Target, small ribosomal subunit protein bS6 from Verrucomicrobiota: MNRYEALLALNTRGKEETIKDTIERLENTLKAEGATIEQVQRLEKRELAYETDHLRTAYFVNFVFEAAPTAIVKMRSKLKLDNDILLQNYLKLPAKKAPAAAAA

Starting nanobody: QLQLVESGGGLVQAGGSLRLSCTASGFARAMGWFRQGPGKEREFVASINGNGIFTYYADSVKGRFTISRDNAKNTLYLQMNSLKSEDTAVYYCAASDRFLLRSLDDVDYWGKGTRVTVSS

The site spans the target's strand residues E5, L7, Q41, L43, R46, F60, N62, N89, L91 and K92, and its loop residues L93 and P94. Numbering runs sequentially along each chain, not by an antibody scheme. All structures and binding outcomes here are computed, and none has been measured. Each mutant is made from, and compared with, the best binder so far, called the reference.

## F54E and Y56I

Could you say whether F54E with Y56I is favourable for predicted binding?

No, it is unfavourable. Neither this mutant nor the start has a reliable pose, so contacts cannot explain the difference. The start remains the reference.

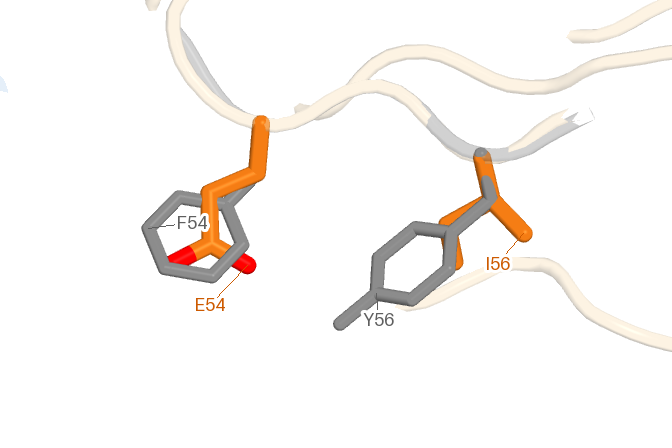
F54E and Y56I, with the old binder laid onto the new pose, old side chains gray and new ones orange; target residues, otherwise blue, are too distant to be drawn. These views use one predicted model apiece and draw its polar contacts as dashes; the text counts only contacts that most of the models share.

## N51S and Y56R

Up, down or flat: predicted binding after N51S and Y56R?

Up, by a lot. The binder now takes a definite pose, with S51 brushing target N89 and L91, and R56 grazing target R46. Such light contacts hardly explain the gain, and neither edit can be credited alone. Both carry forward into the new reference.

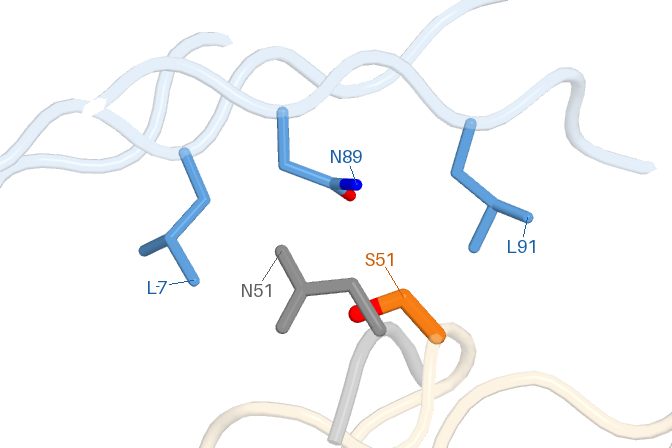
N51S beside target L7, N89 and L91.

## R56E and F99I

Does modelled binding survive R56E and F99I intact?

No, it weakens. E56 forms a salt bridge with target R46, but binder T55 loses its backbone hydrogen bond to that residue. F99 lies against target E5, L7, L43 and N62, whereas I99 reaches only L43 and N62. These losses may outweigh the new charge pair.

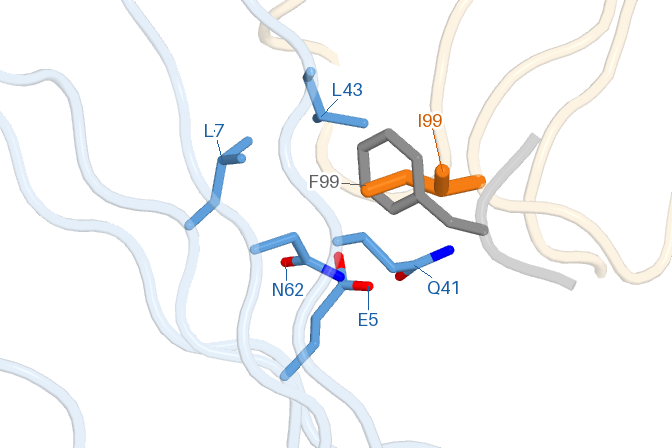
F99I with target E5, L7, Q41, L43 and N62.

## F27V, R29A and F99G

Are F27V, R29A and F99G together expected to favour binding?

No, they are unfavourable. V27 keeps target P94 but loses L91, and A29 gives up the salt bridge to target E5. G99 trades the ring's packing for a backbone hydrogen bond to target Q39. All three side chains shrink, probably leaving the site less well covered.

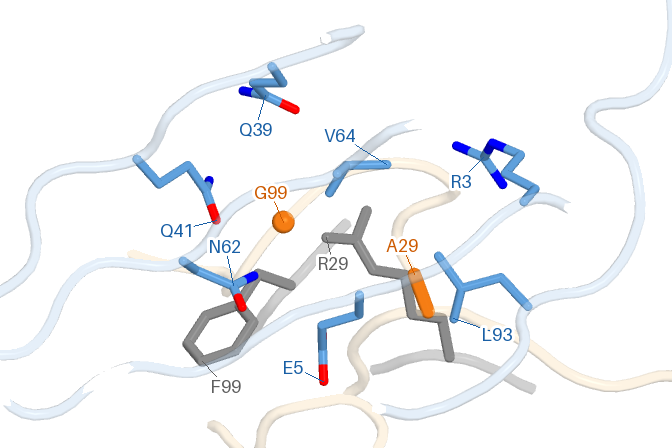
F99G and R29A with target residues including R3, E5, Q39, N62 and L93.

## D97R

Is computed binding up, down or flat after D97R?

Down. D97 makes a salt bridge with target R3, while R97 sits near the like charge of target K97. Binder N49 also loses its hydrogen bond to target E5. This lone edit suggests that an acid suits these basic surroundings better.

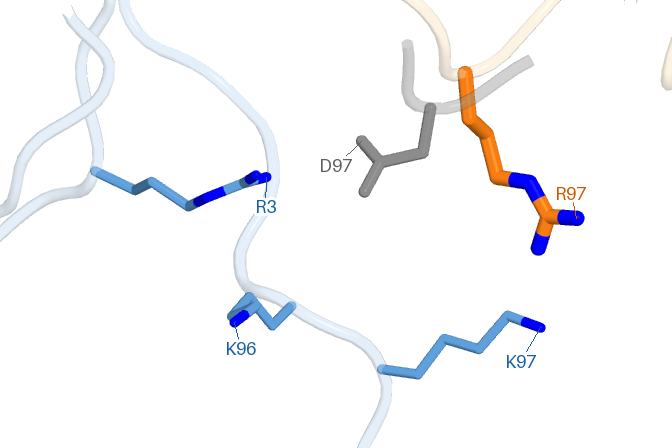
D97R with target R3, K96 and K97.

## R29Y, G50A and S51T

Does predicted binding come through R29Y, G50A and S51T intact?

No, it weakens greatly, and the pose becomes uncertain. In the reference, R29 pairs with target E5, while G50 and S51 both skim target L91. Added bulk at 50 or 51 may crowd that surface, but the three effects cannot be separated.

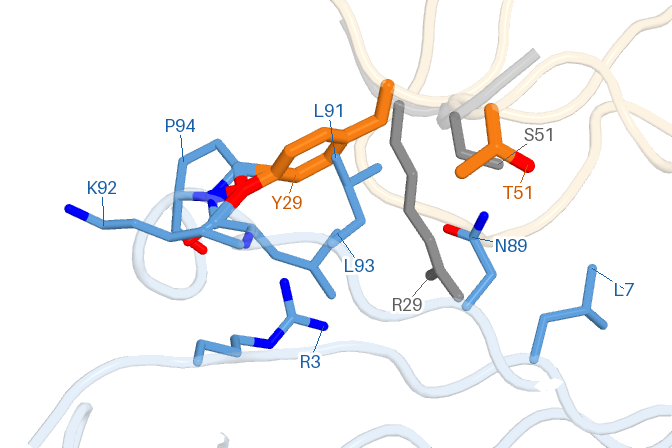
R29Y and S51T with target residues including R3, L7, N89, L91 and L93.

## S51D and F54Y

Would you call S51D with F54Y favourable for modelled binding?

No, it is unfavourable. D51 gains a hydrogen bond to target N89 but brings negative charge near target E5, which loses its contacts with binder N49 and F99. Y54 keeps the ring's packing on target L43, R46 and F60, though not E44. Repulsion from target E5 is one plausible cost.

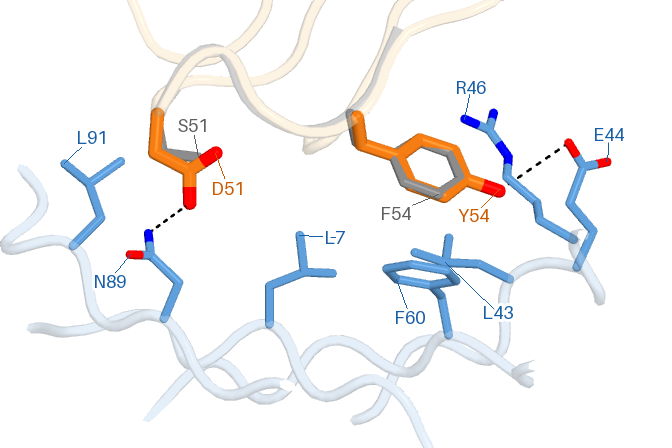
F54Y and S51D with target L7, L43, E44, R46, F60, N89 and L91.

## F27G, S51T and F99M

Up, down or flat: expected binding after F27G, S51T and F99M?

Far down, with no dependable pose. The mutant removes the F27 ring from target L91 and P94 and the F99 ring from the target's strands, while adding a methyl at 51. Lost aromatic packing may contribute, though no edit is isolated.

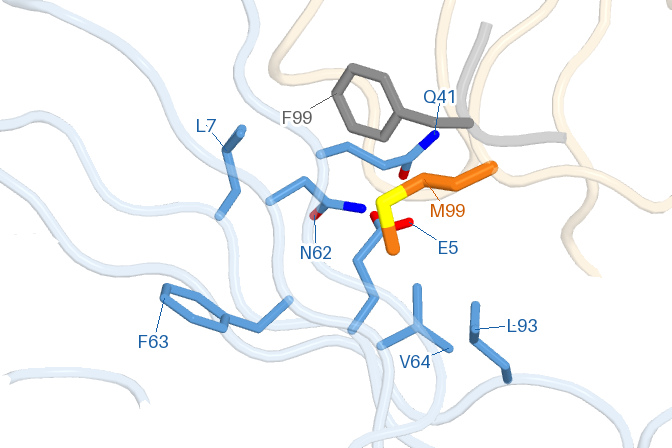
F99M laid onto the reference pose, with target residues including E5, L7, Q41 and N62.

## R29H and F99Q

Does computed binding survive R29H and F99Q intact?

No, it falls sharply, and the binder cannot be placed reliably. Histidine, mostly neutral, is probably a poor substitute in R29's salt bridge with target E5. Polar glutamine lacks the broad face that F99 offers target L7 and L43. Either could matter.

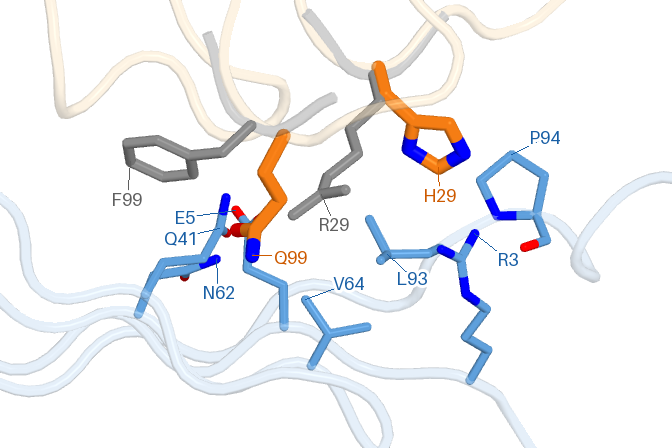
F99Q and R29H laid onto the reference pose, with target residues including R3, E5, N62 and L93.

## I53R, F54R and R56H

Could you say whether I53R, F54R and R56H are predicted to help binding?

No, they are strongly unfavourable, leaving no settled pose. In the reference, I53 rests on target L7 and N89, and F54 on target L43, E44, R46 and F60. Two arginines likely fit poorly on this partly hydrophobic patch, which already holds a positive charge. The share of R56H is unknown.

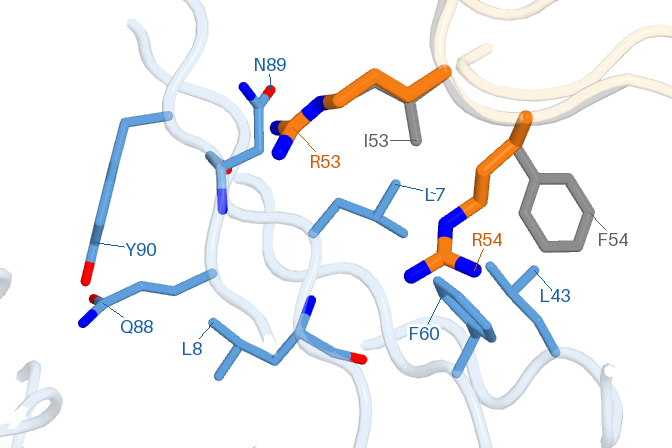
F54R and I53R laid onto the reference pose, with target residues including L7, L43, F60 and N89.

## L100E

Does L100E send modelled binding up or down, or leave it flat?

Up. L100 has no stable contact, whereas E100 forms a salt bridge with target R46, the likely source of the gain. Binder F54 shifts from target L43 and E44 to L7, and binder N49 loses its hydrogen bond to target E5, so that bond appears dispensable. L100E joins the reference.

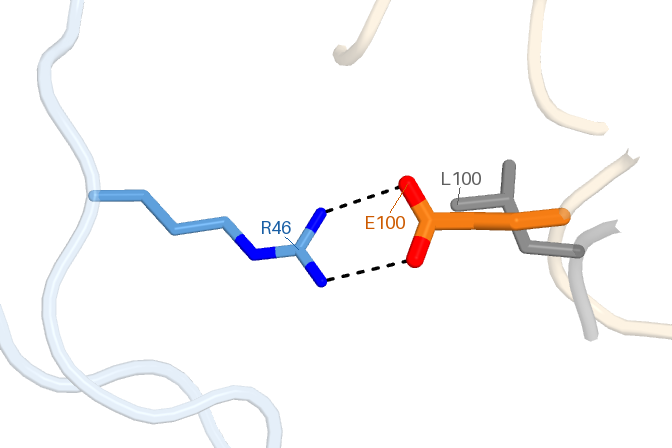
L100E with target R46.

## A28G, R29Y and R56Y

Does predicted binding survive A28G, R29Y and R56Y intact?

Yes, and it improves. Unlike A28, G28 lightly meets target L91 through P94, and binder F27 moves from target L91 onto K92 and L93. Y29 rests on target P94, giving up the salt bridge with target E5 but escaping the like charge of target R3.

Y56 replaces another like-charge encounter, at target R46, with a hydrogen bond. Less repulsion and a closer fit to the loop may both help. All three edits enter the reference.

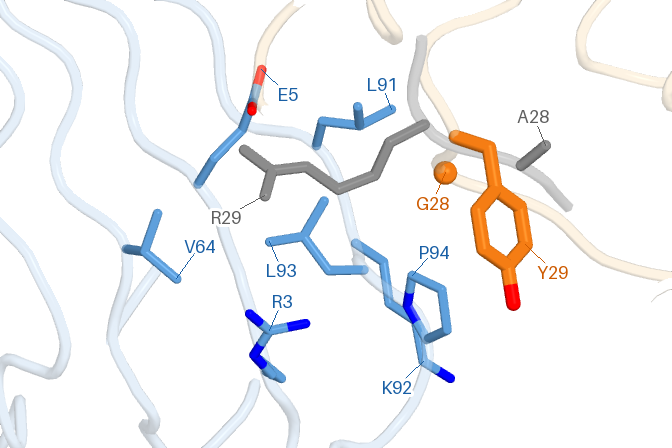
R29Y and A28G with target residues including R3, E5, L91, K92, L93 and P94.

## Y29R and S51N

Is Y29R with S51N a favourable change for computed binding?

No, it is very unfavourable. R29 leaves target P94 and regains the salt bridge to E5, along with its proximity to target R3. N51 hydrogen-bonds to target N89, while binder F27 loses target K92 and L93. The added polar contacts apparently do not repay the lost loop packing.

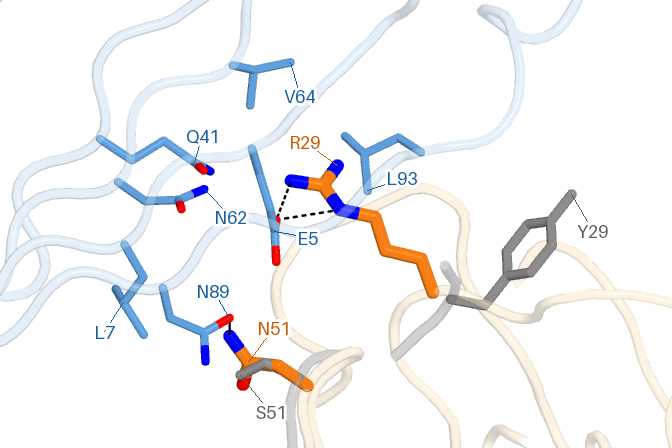
Y29R and S51N with target residues including E5, L7, N89 and L93.

## S51N and V107Y

Up, down or flat: predicted binding after S51N and V107Y?

Steeply down, and the pose is no longer trustworthy. In the reference, S51 grazes target L7, N89 and L91, while V107 makes no lasting contact. A second large drop involving N51 suggests limited room there, although an effect of Y107 cannot be excluded.

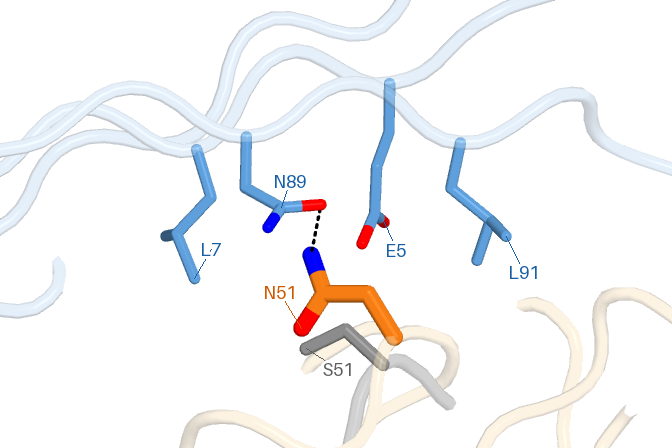
S51N with target E5, L7, N89 and L91.

## I53L and F99R

Is binding expected to stay intact after I53L and F99R?

No, it weakens severely. R99 forms a salt bridge with target E5 and touches Q41, but loses the ring's contacts with target L7, L43 and N62. Binder position 53 moves from target L7 and N89 to L48 and A49. This suggests that the binder slips away from the hydrophobic patch.

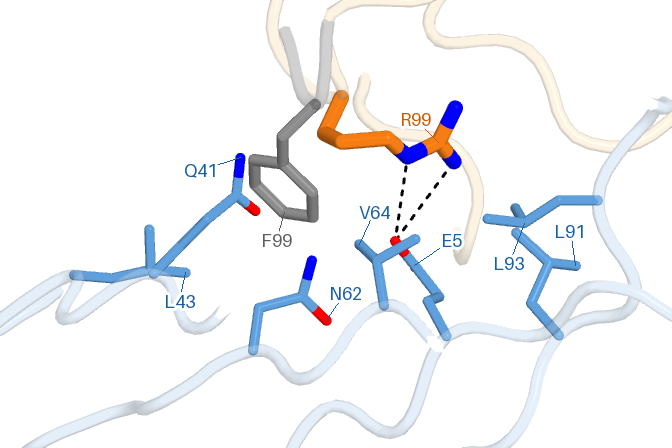
F99R with target residues including E5, Q41, L43 and N62.

## I53V and R102K

Could you say whether I53V with R102K favours modelled binding?

It is about neutral, neither favourable nor harmful. The shorter V53 keeps target L7 but loses N89, and K102 stays near target R46 with the same charge as before. Binder F27 loses target P94. These conservative edits seem tolerated, but the reference stays unchanged.

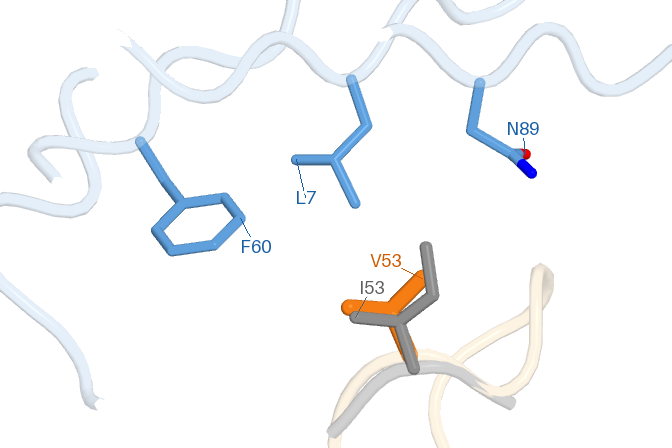
I53V with target L7, F60 and N89.

## G28V, S51D and F99H

Is computed binding up, down or flat after G28V, S51D and F99H?

Down by a wide margin, with no reliable pose. V28 adds bulk where glycine skims the target's loop, D51 brings charge where serine lies by target L7, and H99 makes a packing ring more polar. Any of these could contribute.

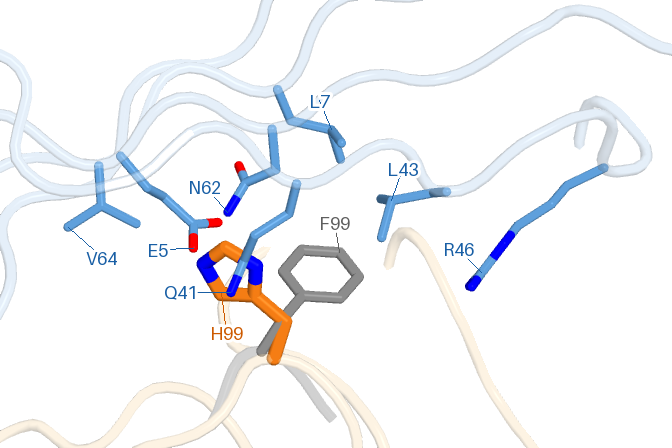
F99H laid onto the reference pose, with target residues including E5, L7, L43 and N62.

## What the target wants

The best design is the reference formed by A28G, R29Y and R56Y: QLQLVESGGGLVQAGGSLRLSCTASGFGYAMGWFRQGPGKEREFVASINGSGIFTYYADSVKGRFTISRDNAKNTLYLQMNSLKSEDTAVYYCAASDRFELRSLDDVDYWGKGTRVTVSS

It differs from the start by A28G, R29Y, N51S and L100E, since position 56 returns to tyrosine. Its predicted binding is far better than the start's, and its modelled interface is confident.

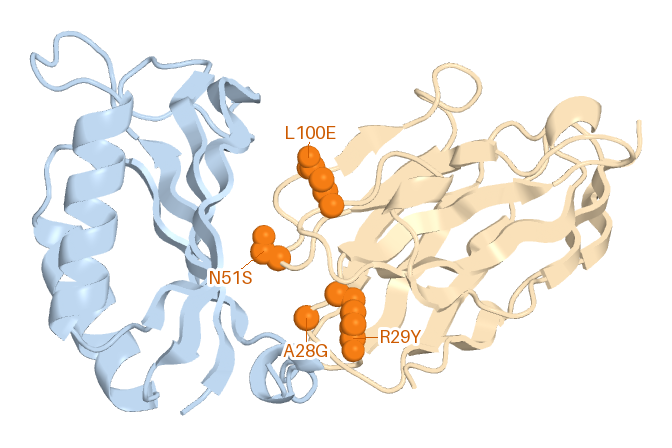
The final complex, target pale blue and binder pale orange, with side chains that differ from the start as orange spheres.

The predictions favour hydrophobic cover for the target's strands. Binder F99 lies on target E5, L7, L43 and N62, and binder F54 on target L7, R46 and F60. Every mutant replacing either ring fares worse, though always alongside other edits. Binder position 53 suits a branched hydrophobe, isoleucine or valine, against target L7.

At the target's K92 to P94 stretch, they favour aromatic binder residues at 27 and 29 with glycine between. Target R46 is best met by an acid at binder 100, the only gain traced to a single edit, and also takes a hydrogen bond from binder Y56. Small serine appears preferred at binder 51, though it is never tested alone.

The predictions argue against larger residues at binder 51, arginine in place of binder D97, and charged side chains on the hydrophobic patch. A new salt bridge seems most useful when it comes from an idle position and leaves the main aromatic packing in place.